User: The target is a gluconate 2-dehydrogenase subunit 3 family protein from Oceanospirillales: MLKLIAAAPLYWQQAYAGALDFQSSPSNNRRLLAVTLDILIPRDITPSATDLKLDVEIMSLADQVSRYPELLEQGLGWLESTSIRSFNKAFLELQLEHQNLIVDTAFNQPDMTLPKVFIERLRDDVMTLYYHHNAAWEGMEIEQPIQPTGYPKHDKSPEEL

The starting design is a 63-residue minibinder: SYFITVEYKGNIYLIPLPEKPKNEEELIKYLEKTEKDLDEYVKSPEDKKLFREAIKELLKELR

A model of the two together, with the target as the first chain:
């Protein structure tokens, strides 16, 4: 008889009392993913993650990688549970400043913990996809990268390229 | 690849395994391998200590 401490989904349900709705609402998970990706790559002079539809691309990638859909579900559940625990509100109802704090908290967790593994994997994958779009645009003809290549205030002339 | 989940000292750890264990004996063997290869997963000495402790606590309960 197997007596595991490490739990299947039931263990996560006990740890995330406020996140039980997650598994029954795929559209809520998509909204949480979209907001989280736009925190990682926000809109400014350049497109945000969702402006390039990287939320769709992340979902497609996750379906091709073993255990990635579970990582997303559980990681998004951690954001929601932490939101309820810390601010007594759903993550999507938080002001951006508080959403940023929770994402920062995930990055500051110890290695190999759920929130850390989730947020770092998500960041790495969305950044890879984002640079793919950027490189394709530059290879087609046109625009200088808006962000400088070294220092934020580097005075590099775009016309020299 | 595969992972299992353990709660230890308020943290939820993902412990990588080479594949899904078929029984408790395989689980123990895979956990021992992950502990042996710990440096592949964690660089920080403080995080390494905690991750190793989580694996050892699970092994203690399985044995």
């Amino acid at each position: 008889m197997l007596k595991l401490i490490a739990a299947a989904p039931l263990y996560w349900q006990q740890a995330y009392a406020g996140a039980l709705d997650f598994q029954s609402s795929p559209s809520n998970n998509r909204r949480l993913l979209a907001v989280t990706l736009d925190i990682l790559i926000p809109r400014d002079i350049t497109p945000s993650a969702t402006d390039l539809k990287l939320d769709v691309e992340i979902m497609s990638l996750a379906d091709q990688v073993s255990r990635y859909p579970e990582l997303l579900e559980q990681g998004l559940g951690w954001l929601e549970s932490t939101s309820i625990r810390s601010f007594n509100k759903a993550f999507l109802e938080l002001q951006l400043e508080h959403q940023n704090l929770i994402v920062d908290t995930a990055f500051n967790q110890p290695d190999m913990t759920l929130p850390k593994v989730f947020i770092e994997r998500l960041r790495d994958d969305v950044m890879t996809l984002y640079y793919h779009h950027n490189a394709a645009w530059e290879g087609m003809e046109i625009e200088q990268p808006i962000q400088p290549t070294g220092y934020p205030k580097h005075d590099k002339s775009p016309e020299e390229l | 690849s595969y992972f299992i989940t353990v709660e230890y000292k308020g943290n939820i750890y993902l412990i990588p395994l080479p594949e899904k264990p078929k029984n408790e004996e395989e689980l123990i063997k895979y956990l021992e391998k992950t502990e042996k290869d710990l440096d592949e997963y964690v660089k920080s000495p403080e995080d390494k200590k905690l991750f190793r402790e989580a694996i050892k606590e699970l092994l203690k309960e399985l044995r």

Where do they meet?

Model: The binder's second strand forms backbone hydrogen bonds with target Met112 and Leu114, and its first strand meets target Arg67. Binder Tyr13, Pro16, Tyr41 and Phe51 gather around target Met112, while binder Val42 and Asp47 touch target Asp111. All structures and outcomes here are computed predictions, not measurements.

User: Is F51K worse at binding than the starting design?

Model: Yes, it is predicted to be far worse. Binder Phe51 rests against target Met112, and with lysine no reliable pose emerges. A charge probably suits this nonpolar contact poorly.

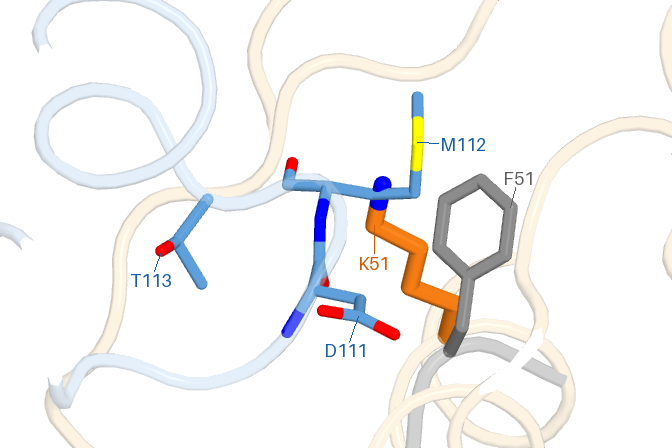
F51K on the earlier pose, with the old side chain gray, the new one orange, and target Asp111, Met112 and Thr113 blue. The close-ups each come from a single predicted structure, whose polar contacts are dashed; some don't hold up in repeat predictions, and the text doesn't count them.

User: How does binding shift, if at all, with E61M?

Model: Predicted binding hardly shifts. The pose moves, but neither side chain keeps a steady hold on the target. The starting design remains the parent, the best so far.

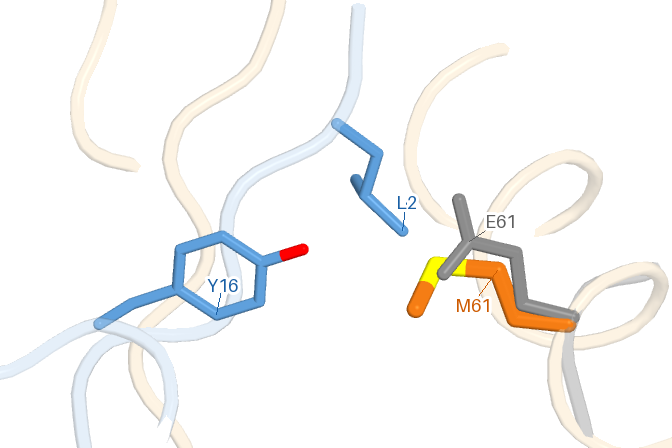
E61M on the new pose, with target Leu2 and Tyr16.

User: How does V42S fare against the parent?

Model: It fares better in the predictions. Binder Val42 only leans on target Asp111, whereas serine also hydrogen-bonds to it. A hydroxyl plausibly suits that carboxylate better than a hydrocarbon does. This candidate becomes the parent.

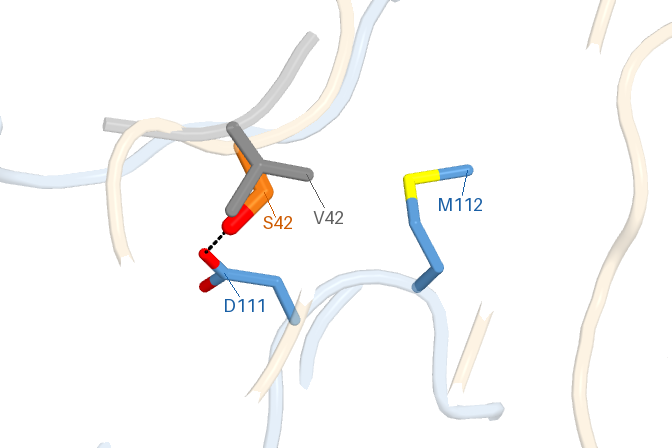
V42S with target Asp111 and Met112.

User: Does the binder bind better with Y41S?

Model: No, predicted binding is worse. Binder Tyr41 touches target Met112 and Glu159, and serine keeps neither contact. In the shifted pose, binder Tyr13 and Pro16 also leave Met112. Binder Lys43 moves in, apparently without compensating.

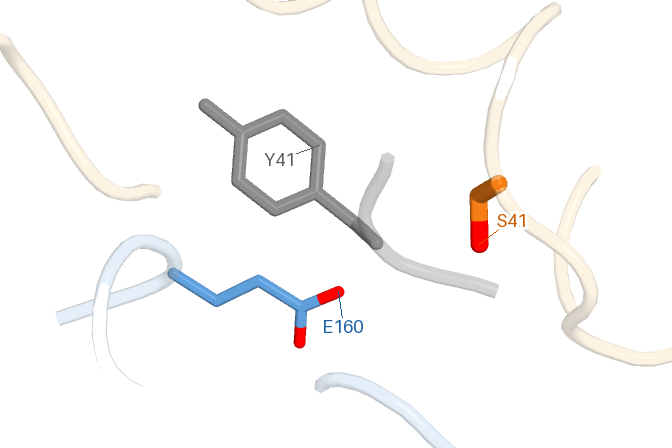
Y41S on the new pose, with target Glu160.

User: Would Y13E be preferred over the parent?

Model: No, the parent is predicted to bind far better. Binder Tyr13 lies against target Met112 and Thr113, and glutamate leaves no dependable pose. Losing the ring may be responsible, perhaps compounded by a negative charge near target Asp111.

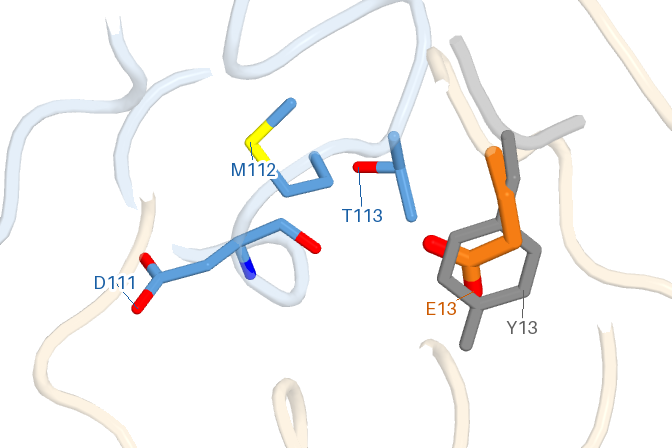
Y13E on the earlier pose, with target Asp111, Met112 and Thr113.

User: Will the target be bound less tightly after T5Y/K43Q/F51V?

Model: Yes, less tightly, as modelled. Binder Tyr5 gains a hydrogen bond to target Glu70, binder Gln43 touches target Asp111 and Met112, and binder Val51 still reaches Met112. However, binder Ser42 loses its bond to Asp111. No single mutation can be blamed.

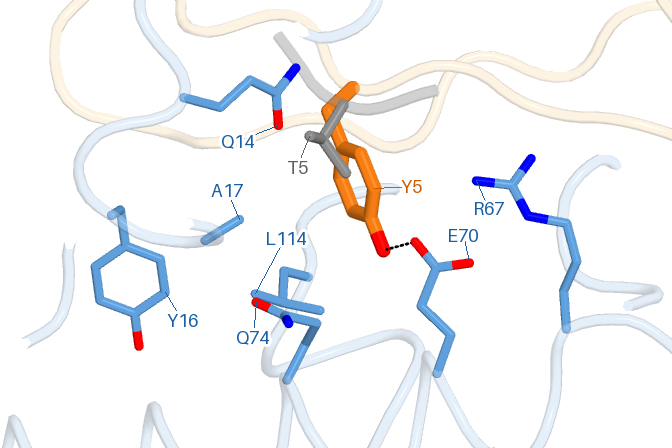
T5Y with nearby target residues, including Arg67, Glu70 and Gln74.

User: Is V6I worse at binding than the parent?

Model: Yes, it is predicted to be worse. Binder Val6 touches target Tyr16, while isoleucine finds no lasting partner in the altered pose. The extra carbon may fit poorly.

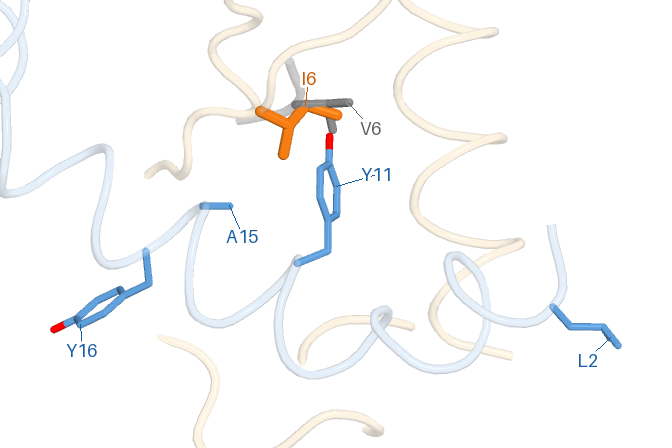
V6I with target Leu2, Tyr11, Ala15 and Tyr16.

User: How does binding shift, if at all, with S44M?

Model: Predicted binding shifts sharply downward. Binder Ser44 only grazes target Asp111, but with methionine the pose moves, separating binder Tyr41 from target Met112 and binder Ser42 from Asp111. The serine may matter by shaping its loop.

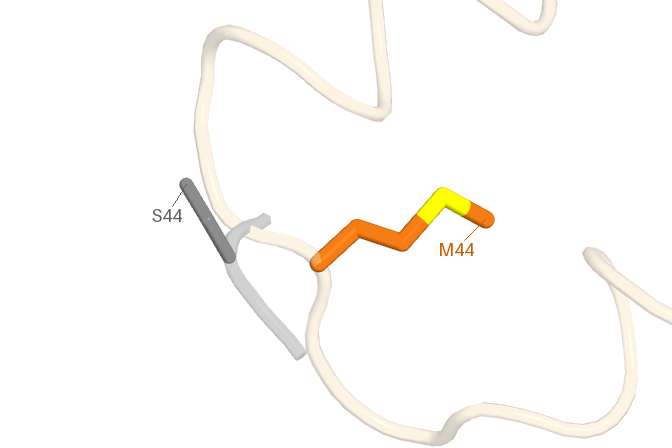
S44M, with the old binder laid onto the new pose.

User: How does F3Y/E7M/Y41L fare against the parent?

Model: It is predicted to fare far worse. Binder Tyr3 keeps the contacts with target Arg67, binder Met7 pairs its backbone with target Lys3, and contacts form with target Leu2. Binder Leu41, however, scarcely reaches target Met112. That echoes Y41S, although these mutations' effects cannot be separated.

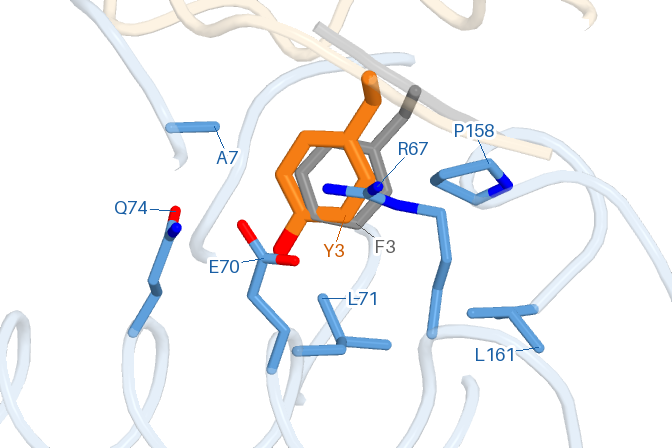
F3Y with nearby target residues, including Arg67, Glu70 and Leu71.

User: Does the binder bind better with E61I?

Model: No, predicted binding is about the same. Binder Glu61 brushes target Leu2, Lys3 and Ala6 in the current parent. Isoleucine settles against Leu2 without evident benefit, so the parent stays.

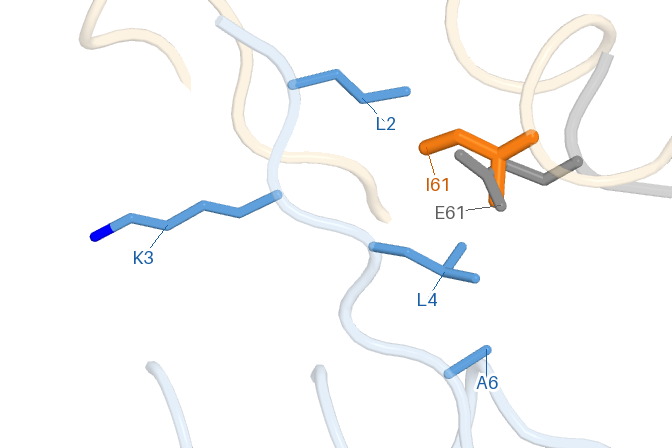
E61I with target Leu2, Lys3, Leu4 and Ala6.

User: Would I4L be preferred over the parent?

Model: No, neither is expected to bind better. Binder Ile4 skims target Gln13. Its replacement meets target Leu4, and binder Thr5 and Glu7 gain backbone hydrogen bonds with target Ile5 and Lys3. These added contacts bring no advantage, and the mutation is dropped.

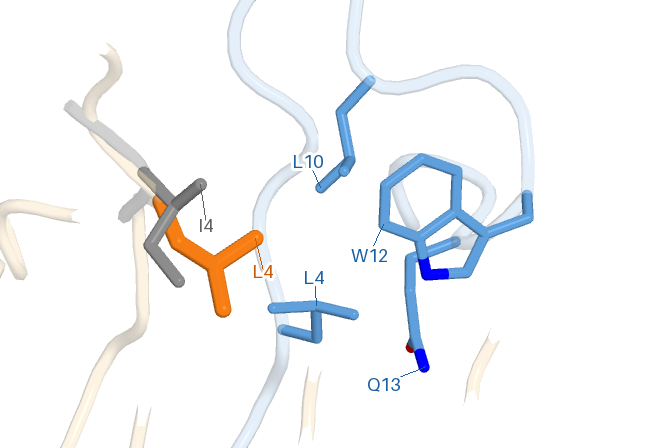
I4L with target Leu4, Leu10, Trp12 and Gln13.

User: Will the target be bound less tightly after Y13N?

Model: Yes, far less tightly in the predictions. Asparagine hardly reaches target Met112 and Thr113, which binder Tyr13 covers. Since neutral and charged replacements both do badly, losing the broad aromatic surface is the likelier common cause.

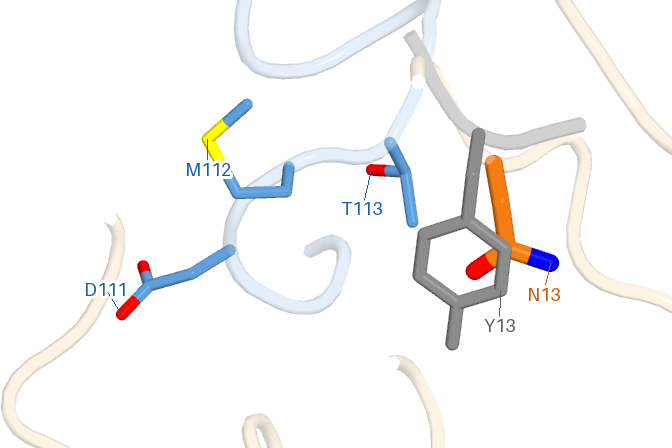
Y13N with target Asp111, Met112 and Thr113.

User: Is E25K worse at binding than the parent?

Model: No, it is predicted to be roughly equivalent. This position in the binder's first helix has no consistent target contact with either charge. The parent stays.

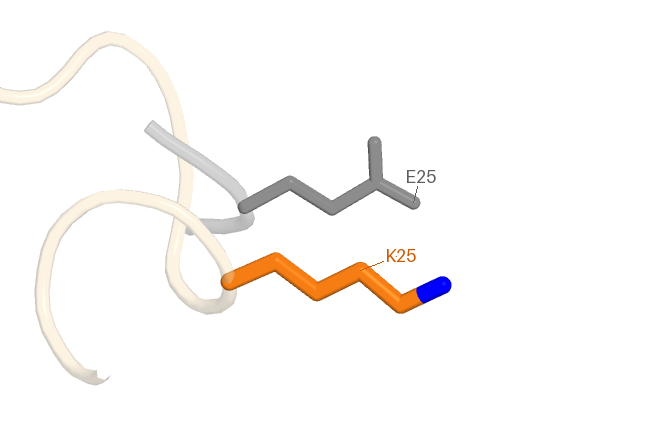
E25K, with no target residue close enough to draw.

User: How does binding shift, if at all, with S1A?

Model: Computed binding stays about level. Binder Ser1 has a backbone hydrogen bond to target Ser66, which alanine merely brushes. That bond appears dispensable, and the parent is unchanged.

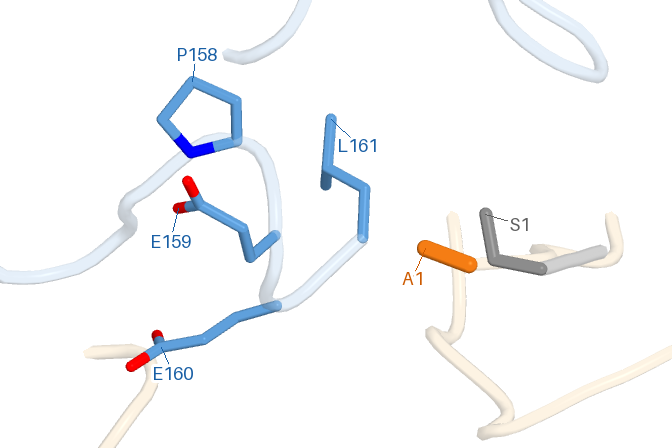
S1A with target Pro158, Glu159, Glu160 and Leu161.

User: How does L14I fare against the parent?

Model: It is predicted to fare better. Both residues pair their backbone with target Met112 and nestle against target Leu114 and Val117, so the contacts don't explain the gain. Isoleucine's preference for strands might help. This candidate becomes the parent, carrying V42S/L14I.

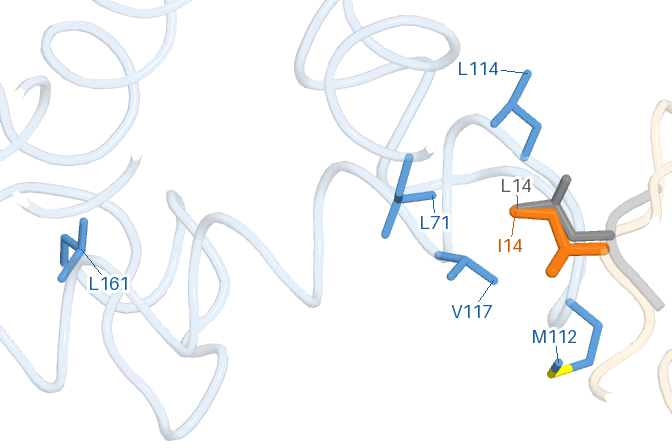
L14I with nearby target residues, including Met112, Leu114 and Val117.

User: Does the binder bind better with S1G/N11L/I12T?

Model: Yes, predicted binding is better. Binder Leu11 keeps asparagine's contact with target Thr113 and adds target Pro110, a suitable nonpolar partner. Binder Thr12 preserves the backbone bond and packing with target Leu114, while binder Gly1 loses the bond to target Ser66. No mutation can be credited alone, and all three enter the parent.

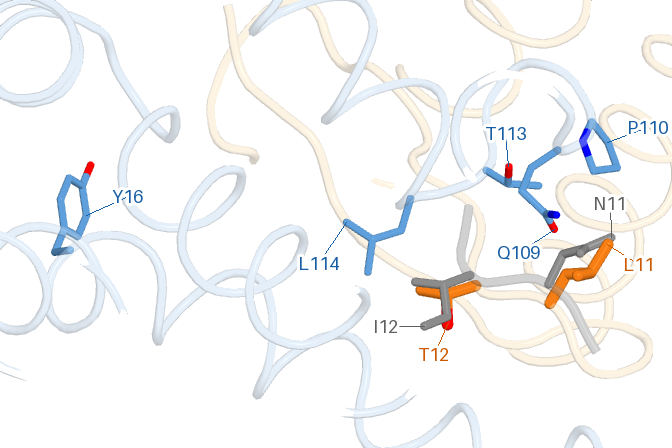
I12T and N11L with target Tyr16, Gln109, Pro110, Thr113 and Leu114.

User: Would T5E be preferred over the parent?

Model: No, neither is predicted to bind better. Binder Thr5 grazes target Gln74, whereas glutamate hydrogen-bonds to it and touches target Ile5. Meanwhile binder Ile4 loses target Trp12, possibly cancelling the benefit. The parent stays.

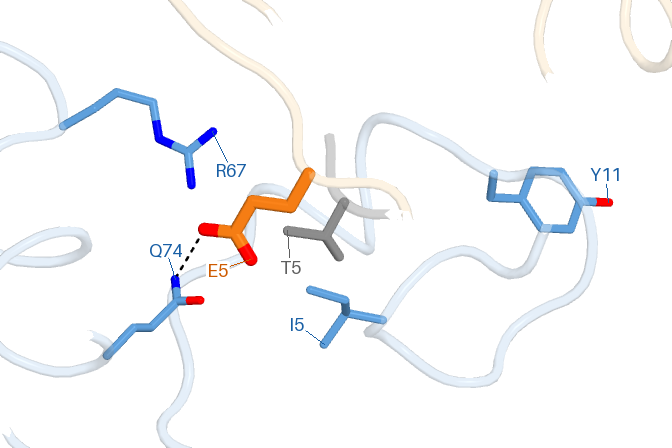
T5E with target Ile5, Tyr11, Arg67 and Gln74.

User: Which design comes out best overall?

Model: The one carrying S1G/N11L/I12T/L14I/V42S, which has a confidently modelled interface and is predicted to bind far better than the start: GYFITVEYKGLTYIIPLPEKPKNEEELIKYLEKTEKDLDEYSKSPEDKKLFREAIKELLKELR

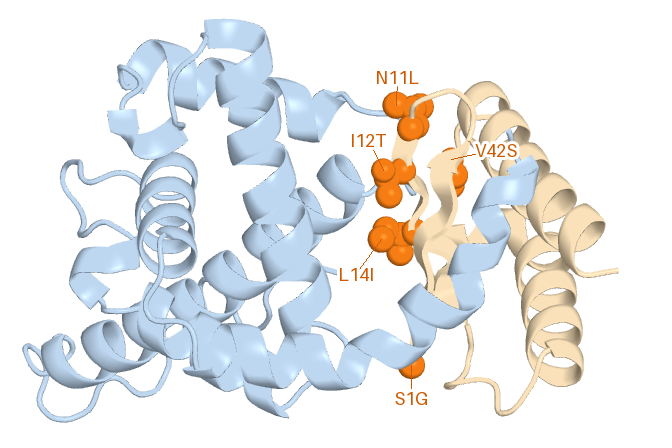
The final complex, with the target pale blue, the binder pale orange, and side chains that differ from the start as orange spheres.

User: What does this target want from a binder?

Model: The predictions favor a strand whose positions 12 and 14 pair with the backbone of target Leu114 and Met112, with binder Tyr13, Pro16, Tyr41 and Phe51 surrounding the methionine's side chain. They prefer isoleucine to leucine at binder position 14, and serine to valine at 42, where a small hydrogen-bond donor meets target Asp111. Binder Leu11 and Thr12 are favored as a set with Gly1. On the first strand, binder Tyr2 and Phe3 lie against target Arg67, and binder Ile4 against target Trp12.

The predictions disfavor trading the rings at binder positions 13, 41 and 51 for small polar or charged side chains, as well as enlarging binder Ser44 to methionine or Val6 to isoleucine. The single mutations at binder positions 1, 4, 5, 25 and 61 make little difference. New contacts near the target's N-terminus bring no predicted gain, so the priority appears to be the grip on its loop from Pro110 to Thr113.